Scientist: The target is a TfoX N-terminal domain-containing protein from Acidobacteriota: MLELTPQQVRVVEKLVEHGFQVVAFPLYASRVGVCKGECAALLEPVPGGGMRVLGEAFFLVAGNPSVRVKRGGRQVFVWKKEEVPVTPERERALAEFALELSAHLLAHA

The starting nanobody, numbered sequentially along its chain, is: DVQLVESGGGLVQAGGSLRVSCAASGRTSSINAIGWFRQAPGKEREFVAAIFWNVDVAYYADSVKGRFTISRDSAKNTVYLQMNSLKPEDTAVYYCAAIISSRSFSLRRPRGYLYWGQGTQVTVSS

A model of the two together, with the target as the first chain:
């Protein structure tokens, strides 16, 4: 069970107010996951501060974290046997998600 | 569309322990968080603890940190508040409440919670 500080709770509260949802991912059950649309990220507490992104934002496939792989000269996001193509639109969505999330994390640090 | 039912309240001696439960039913997929609040006679309803519905993340009021533990059994859609080292000051009606994912979000304020249980009485004798 992860126990948050008042500052860290305020960060999560603000994200939810701006349309993010709090989610759990099975391999990261003690990490706060956040998602919006088909994009997600994991957050970790900053000692003496707010929250920061653990690693990079990722695209959701069937609601699960995906990895980017190359298939026959193009890229796909894949989770198990499920995949979707990497498209300019999906790349843009992921970049916009990461920027918006970072802005909120900085504003409420 | 979400119903909350508290149980497990009672009379206990100071220093004792008690566990209260909050069973959720209805549209439980819409729940973002469950909070516990308490209200003593003549006082305002005060925040005790909250837990996110889908992640193992909790937050506690300073007055209960280290003594109370909030937990969840997802299979039963039930949230628990384990209260240890109870004091007469903990005497109150304990309410559980739910934050719904489509609403403005505040864990610590009653205004953030759309659905409320009827409450369960906890009495701590000295």
């Amino acid at each position: 069970m992860l126990e948050l500080t008042p500052q860290q709770v305020r960060v999560v509260e603000k994200l939810v107010e701006h349309g993010f949802q709090v989610v759990a991912f099975p391999l990261y059950a003690s990490r706060v996951g956040v998602c919006k649309g088909e994009c997600a990220a994991l957050l970790e507490p900053v000692p003496g501060g707010g929250m920061r992104v653990l690693g990079e934002a990722f695209f959701l496939v069937a609601g699960n974290p995906s990895v980017r792989v190359k298939r026959g000269g193009r890229q796909v996001f894949v989770w198990k046997k499920e995949e979707v193509p990497v498209t300019p639109e999906r790349e843009r969505a992921l970049a916009e998600f990461a920027l918006e999330l970072s802005a909120h994390l900085l504003a409420h640090a | 569309d979400v119903q909350l039912v508290e149980s497990g309240g009672g009379l206990v001696q100071a220093g004792g322990s008690l566990r209260v439960s909050c069973a959720a039913s209805g549209r439980t997929s819409s729940i973002n968080a469950i909070g516990w609040f308490r209200q003593a006679p003549g006082k305002e309803r005060e925040f005790v603890a909250a837990i996110f519905w889908n992640v193992d993340v909790a937050y506690y009021a300073d007055s209960v940190k280290g003594r109370f533990t909030i937990s969840r059994d997802s299979a039963k859609n039930t949230v628990y508040l384990q209260m240890n080292s109870l004091k007469p000051e903990d005497t109150a009606v304990y309410y559980c409440a739910a934050i719904i994912s489509s609403r403005s979000f505040s864990l610590r304020r009653p205004r953030g919670y759309l659905y409320w249980g009827q409450g369960t009485q906890v009495t701590v004798s000295s």

Colleague: All structures and effects on binding here are computed predictions, not measurements.

Scientist: The first trial makes the binder mutations A58K and L107F. Ala58 in CDR2 touches target Met1 and forms backbone hydrogen bonds with Leu2 and Leu4. Leu107 in CDR3 rests on target Val9, and its backbone bonds to Glu13. What happens?

Colleague: The pair is strongly disfavored by the calculation, and no reliable complex emerges. Either larger side chain might crowd the interface. The starting design remains the template, the best so far, on which mutations are made.

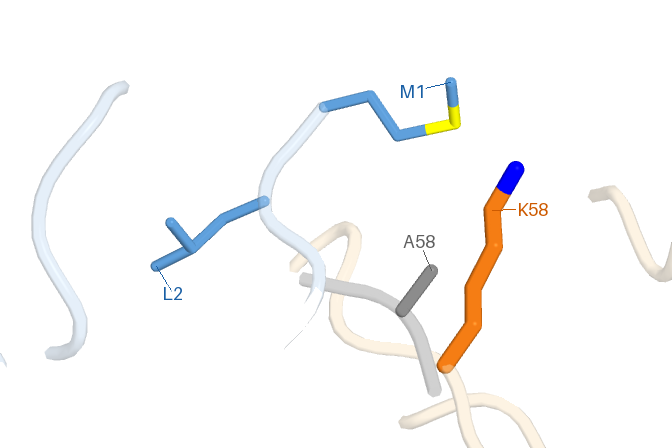
A58K beside target Met1 and Leu2, with the old side chain gray, the new one orange and target residues blue. The close-ups each come from a single predicted structure, whose polar contacts are dashed; the text goes by what most predictions agree on, which may be fewer bonds.

Scientist: What about N32P with F52L? Asn32 in CDR1 grazes target Val22, while Phe52 in CDR2 lies against it.

Colleague: That variant ranks far lower, with no dependable binding mode. Leucine may cover the hydrophobic patch less well than a ring, or proline may distort CDR1.

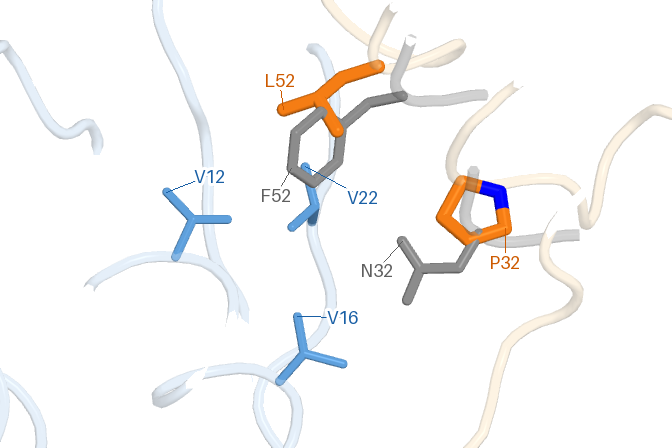
F52L and N32P with target Val12, Val16 and Val22.

Scientist: Tyr59 in CDR2 sits against target Thr5, Pro6 and Val9. How does Y59F fare?

Colleague: It ranks about level, so the template keeps tyrosine. Phenylalanine meets the same residues, which suggests that the ring does the work and the hydroxyl adds little.

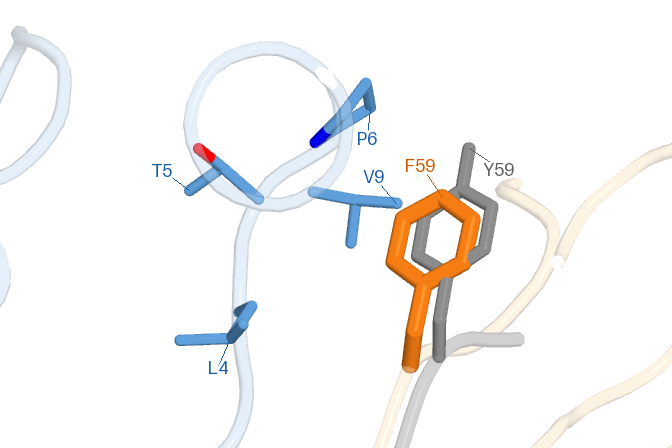
Y59F among target Leu4, Thr5, Pro6 and Val9.

Scientist: And A58V alone, at the alanine that touches target Met1 and pairs with the Leu2 and Leu4 backbone?

Colleague: It is computed to be favorable and enters the template. Val58 keeps those contacts and also reaches target Glu3. A compact, beta-branched residue suits an extended strand, so valine probably supports the backbone pairing while covering a little more surface.

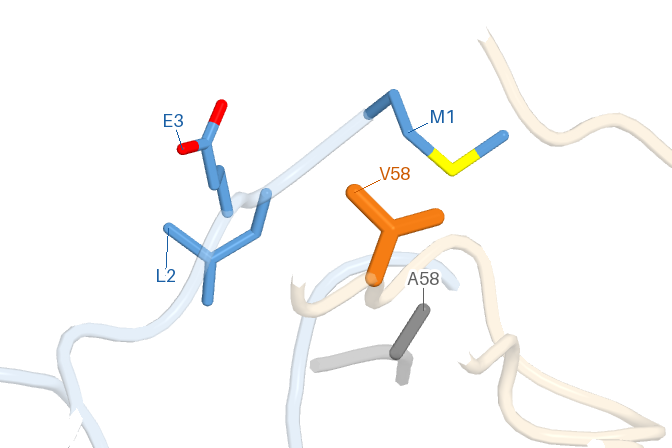
A58V beside target Met1, Leu2 and Glu3.

Scientist: Next come D56Q and L107F. Asp56 in CDR2 touches target Met1 and makes backbone bonds with Leu2 and Ala29. Leu107 still meets target Val9 and Glu13.

Colleague: Together they rank much lower, and the binder's placement becomes uncertain. Both variants containing L107F have now lost their pose, which casts suspicion on the ring there, though each carries another mutation.

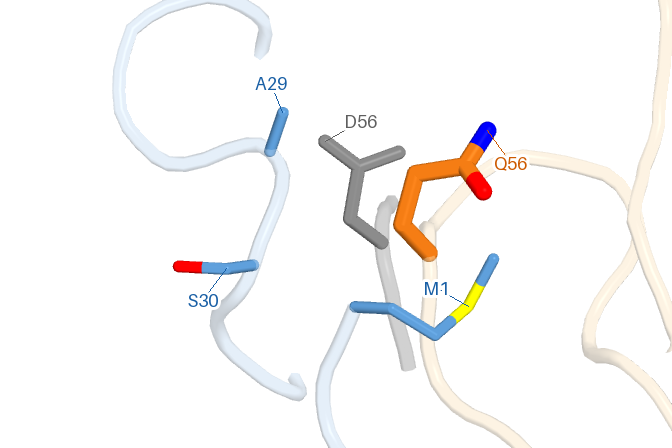
D56Q near target Met1, Ala29 and Ser30.

Scientist: How about F52H, V58I and F105T? Phe52 contacts target Leu4 and Val22, and Val58 lies along Met1 to Leu4. Phe105 in CDR3 covers target Val12, Glu13, Val16 and Val22.

Colleague: The set is computed to be highly unfavorable and yields no trustworthy pose. Putting polar residues in place of both phenylalanines plausibly weakens the hydrophobic contact, although isoleucine could contribute too.

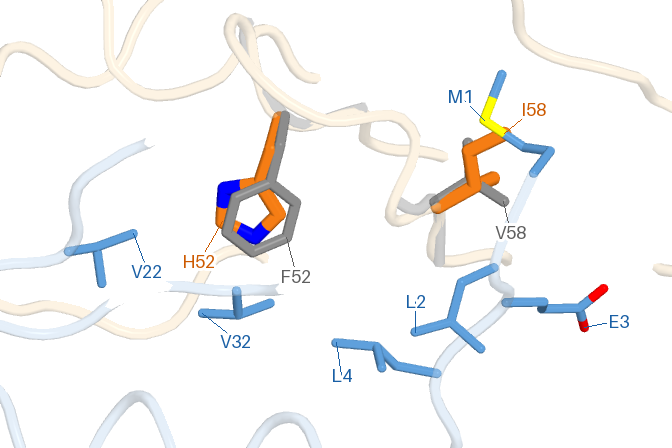
V58I and F52H laid onto the template's pose, with target Met1 to Leu4, Val22 and Val32.

Scientist: Arg103 in CDR3 only brushes target Val16 and Glu17. What does R103L do?

Colleague: It is disfavored by the calculation. Leucine makes no lasting contact with the target. Arginine may offer a loose attraction to the acidic Glu17 or help shape the loop, but such faint contacts leave the cause open.

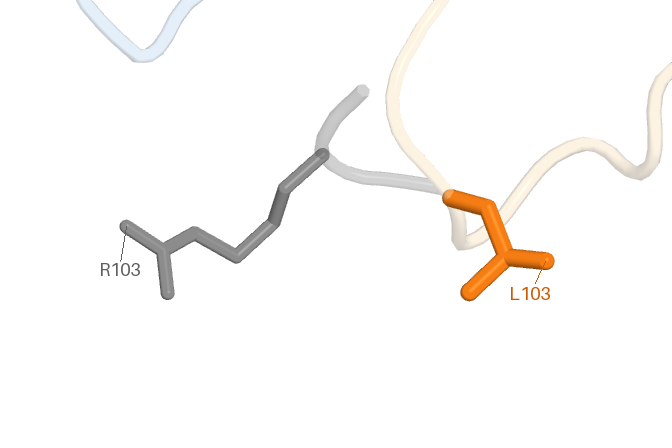
R103L with the old binder laid onto the new pose, and no target residue near enough to draw.

Scientist: Take D56N with S106T. Asp56 has its contacts with target Met1, Leu2 and Ala29, and Ser106 in CDR3 is just within reach of target Glu13.

Colleague: This pair ranks lower. Thr106 gains a hydrogen bond to Glu13, while Asn56 keeps Met1 and Leu2 but loses the backbone bond to Ala29. Losing aspartate's charge may matter, though the two effects cannot be separated.

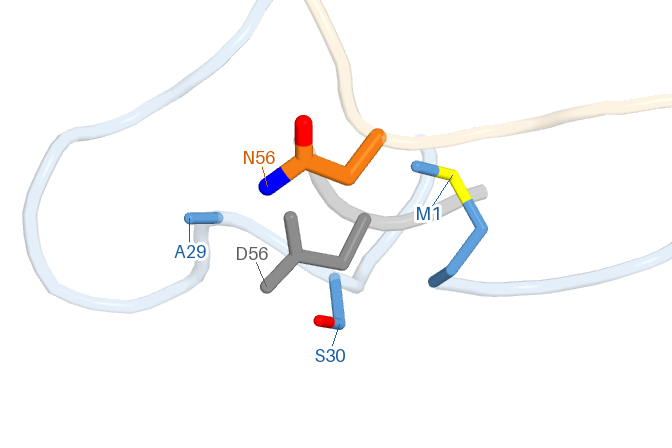
D56N near target Met1, Ala29 and Ser30.

Scientist: Now I51Y, F105V and R108Y. Ile51 in CDR2 skims target Met1, Phe105 covers the patch around Val16, and Arg108 in CDR3 sits near the similarly charged target Arg10.

Colleague: The calculation heavily disfavors them, and no convincing complex forms. Any relief of charge repulsion fails to rescue the combination. Shrinking Phe105 again accompanies a lost pose, but either new tyrosine could also be responsible.

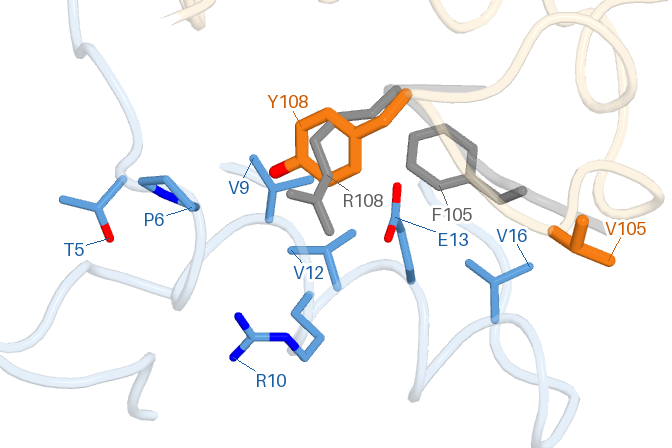
F105V and R108Y laid onto the template's pose, with target residues including Val9, Arg10, Glu13 and Val16.

Scientist: What of V55Y and R103N? Val55 in CDR2 touches target Ala24 and Ala29, and Arg103 lightly meets Val16 and Glu17.

Colleague: They rank far below the template. Tyr55 hydrogen-bonds to the backbone of target Val23, Ala24 and Gly33 and also contacts Arg31 and Val32, while Asn103 has no stable partner. New contacts thus guarantee nothing. Fitting the ring may strain the loop, and replacing Arg103 has already been costly on its own.

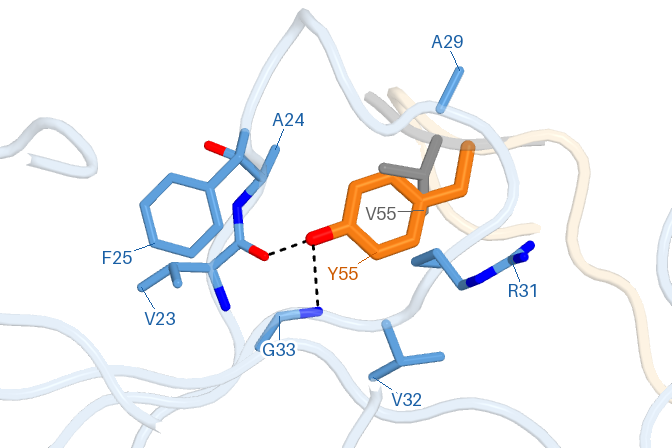
V55Y among target Val23, Ala24, Arg31, Val32 and Gly33.

Scientist: And D56Y by itself, where aspartate meets target Met1 and the backbone of Leu2 and Ala29?

Colleague: It is computed to be very unfavorable. Tyrosine retains all those contacts, so they don't explain the drop. Every replacement tried here removes a negative charge, and one possibility is that aspartate suits the positive amino terminus at target Met1.

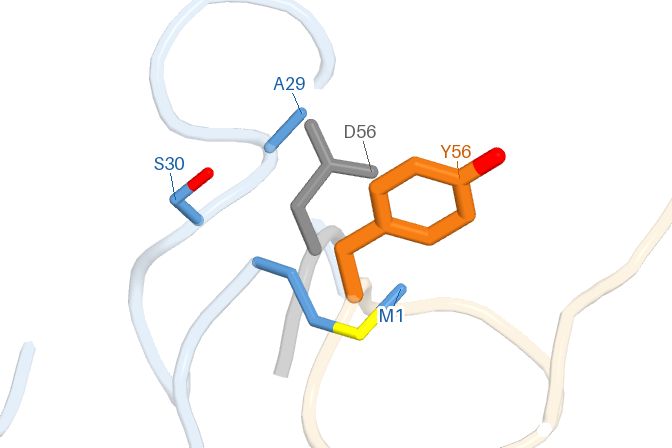
D56Y near target Met1, Ala29 and Ser30.

Scientist: The next trial combines V55A and S104D. Val55 lies against target Ala24 and Ala29, and Ser104 in CDR3 grazes Val16.

Colleague: The calculation favors this pair, and both join the template. Ala55 nestles against target Val22, Val23 and Ala24. Binder Val57 trades target Leu2 for Val22, binder Ser102 gains Val16, and Asp56 loses its bond to Ala29. Asp104 lands near the like-charged target Glu17, so I suspect the gain comes from alanine letting CDR2 settle differently, but neither mutation is isolated.

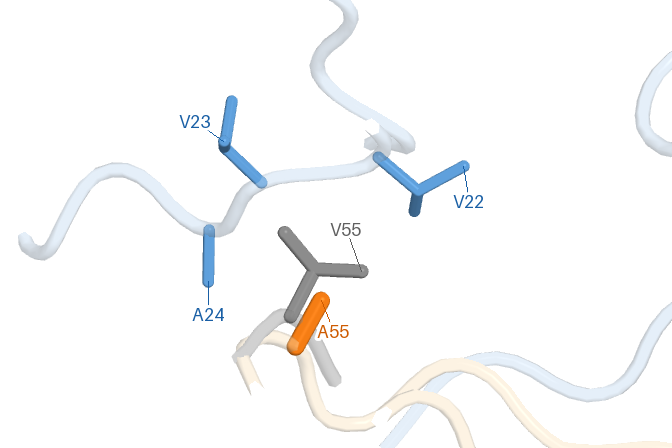
V55A with target Val22, Val23 and Ala24, the old binder laid onto the new pose.

Scientist: Ser102 in CDR3 now touches target Val16. What follows from S102P?

Colleague: The ranking is essentially unchanged, and serine stays. Proline makes the same contact, so this position seems to accept either small residue.

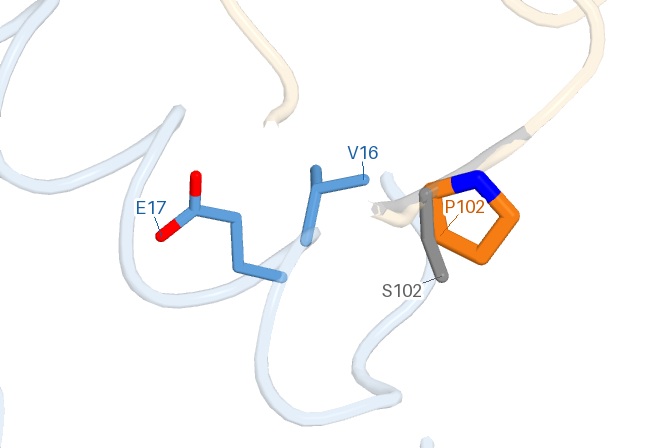
S102P beside target Val16 and Glu17.

Scientist: Consider V57I with S106G. Val57 in CDR2 fits against target Leu4, Val22 and Val32, and Ser106 has only a glancing contact with Glu13.

Colleague: The variant is computed to be unfavorable. Ile57 keeps Leu4 and Val32 but exchanges Val22 for Leu2. Binder Ala55 also loses Val22, and Arg108 comes near target Arg10. Gly106 remains marginal to the interface. The extra carbon may displace CDR2, or glycine may loosen CDR3.

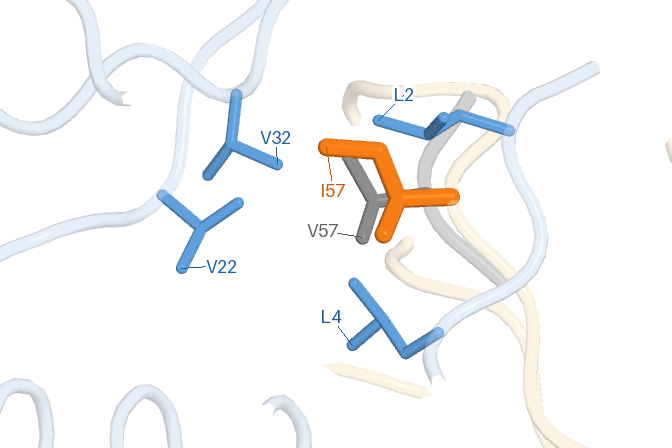
V57I among target Leu2, Leu4, Val22 and Val32.

Scientist: What about S102P, G112S and L114A, all in CDR3? Ser102 touches target Val16, while Gly112 and Leu114 have no consistent target contact.

Colleague: This combination ranks higher and becomes the template. Pro102 keeps Val16, and Ser112 and Ala114 stay off the target. Binder Asn54 gains a backbone bond with target Ala24. Meanwhile Val57 loses target Val22, Tyr59 loses Leu4, and Arg108 leaves Val9 and sits near Arg10. Since S102P alone is neutral, the other mutations probably contribute, perhaps through loop shape.

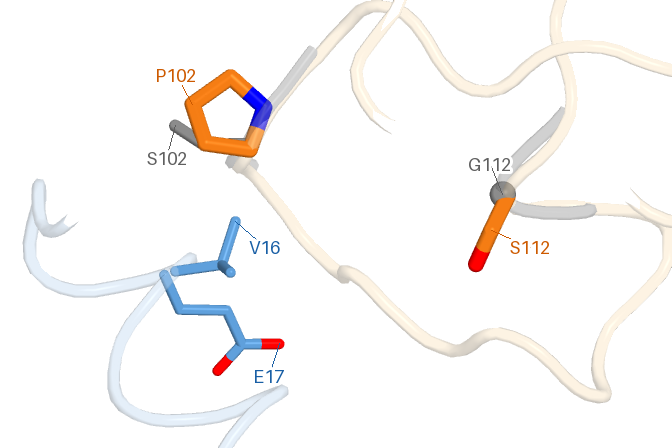
S102P and G112S, with target Val16 and Glu17.

Scientist: Then I34M, A55V and V58T. Ile34 in CDR1 makes no regular target contact, Ala55 touches target Val23 and Ala24, and Val58 meets Met1 and Glu3 along the paired backbone.

Colleague: They are disfavored by the calculation. Met34 stays off the target, Val55 adds Val22, and Thr58 loses Glu3. Binder Asn54 also loses its bond to Ala24, and Val57 loses Val32. That fits the idea that bulk at position 55 unsettles CDR2, without proving it.

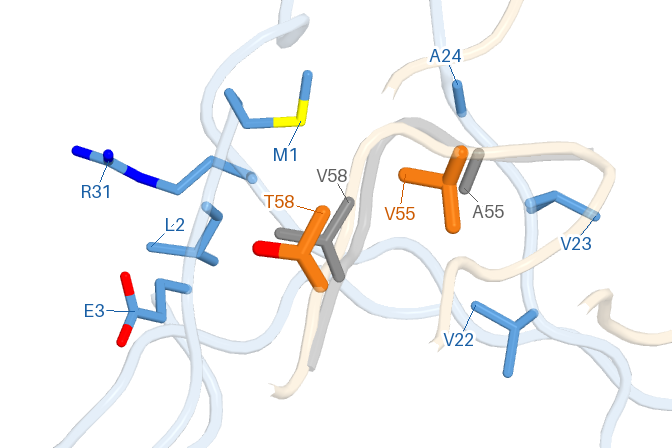
V58T and A55V with target Met1 to Glu3, Val22 to Ala24 and Arg31.

Scientist: How does V58T do alone, replacing the valine against target Met1 and Glu3?

Colleague: It ranks about the same, and valine is retained. Threonine keeps Met1 and the backbone pairing, loses Glu3, and adds a hydrogen bond to the Leu2 backbone. Its similar branched shape appears sufficient, which points to A55V or I34M for the preceding drop.

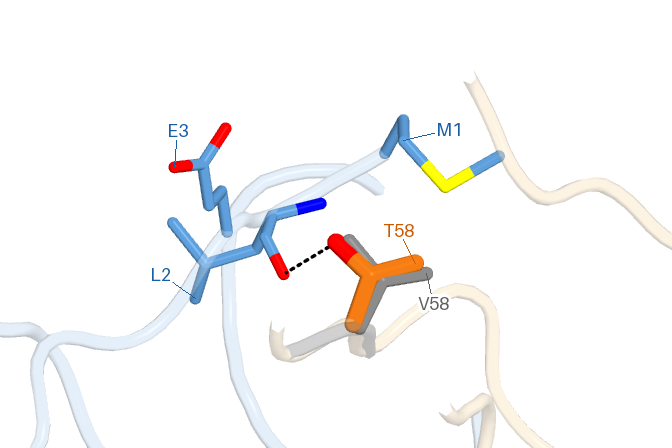
V58T beside target Met1, Leu2 and Glu3.

Scientist: Suppose V58T comes with P102S. Val58 has those same partners, and Pro102 rests on target Val16.

Colleague: The calculation shows no clear preference, so the template stands. Thr58 again bonds to the Leu2 backbone, and Ser102 keeps Val16. Proline looks dispensable, further suggesting that G112S, L114A or both underlie the earlier gain.

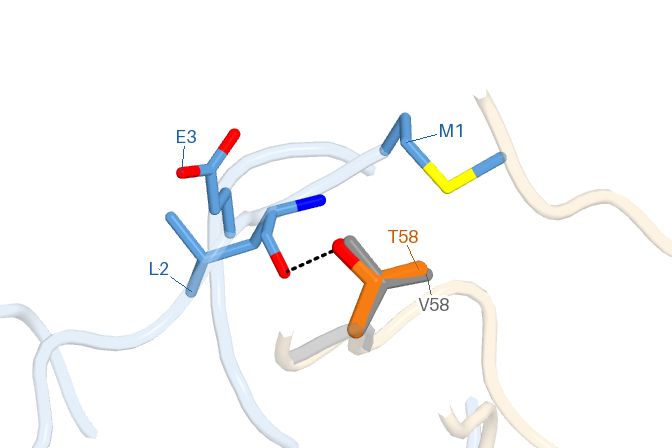
V58T with target Met1, Leu2 and Glu3.

Scientist: And N54F, S106N and L107R? Asn54 in CDR2 makes a backbone bond with target Ala24, Ser106 skims Glu13, and Leu107 touches Val9 while bonding to Glu13.

Colleague: These rank much lower, with no credible docking arrangement. Arginine would put a charge against hydrophobic Val9 and near target Arg10, and phenylalanine might disrupt the CDR2 turn, but the cause is unresolved.

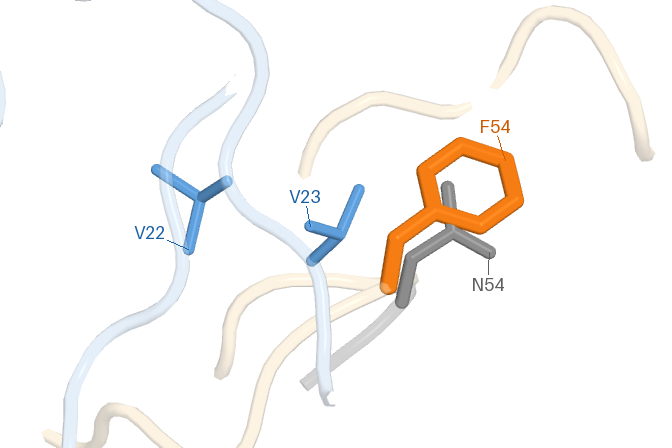
N54F laid onto the template's pose, beside target Val22 and Val23.

Scientist: Which design comes out best overall?

Colleague: The one carrying V55A, A58V, S102P, S104D, G112S and L114A. It ranks far above the start, and its interface is predicted with confidence: DVQLVESGGGLVQAGGSLRVSCAASGRTSSINAIGWFRQAPGKEREFVAAIFWNADVVYYADSVKGRFTISRDSAKNTVYLQMNSLKPEDTAVYYCAAIISPRDFSLRRPRSYAYWGQGTQVTVSS

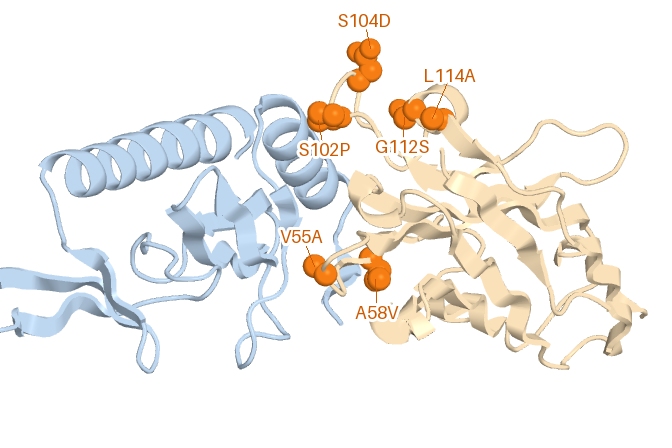
The whole final complex, with the target pale blue, the binder pale orange and side chains that differ from the start as orange spheres.

Scientist: So what does this target want from a binder?

Colleague: The predictions favor a CDR2 that pairs, backbone to backbone, with the target's amino-terminal strand at Leu2 and Leu4. In the binder, that goes with aspartate at 56, valine at 57 against target Leu4 and Val32, and valine or threonine at 58. Position 59 takes tyrosine or phenylalanine over target Pro6 and Val9, and framework Tyr60 meets Glu3. Small Ala55 appears best beside target Val23 and Ala24, with Asn54 bonding to Ala24.

Along the target helix, the favored designs keep binder Phe52 on Val12 and nearby Val22, Phe105 across Glu13, Val16 and Glu17, and Leu107 on Val9 with its backbone bonded to Glu13. Evidence for those side chains comes only from combined mutations. Arg103 is preferred despite its faint contact, position 102 accepts serine or proline, and Ser112 with Ala114 may help indirectly.

The calculations argue against replacing Asp56 or Arg103 and, less directly, against shrinking the phenylalanines or adding bulk at 55, 57 or 107. Like charges remain between binder Asp104 and target Glu17 and between binder Arg108 and target Arg10, and no trial shows whether relieving them alone would improve predicted binding.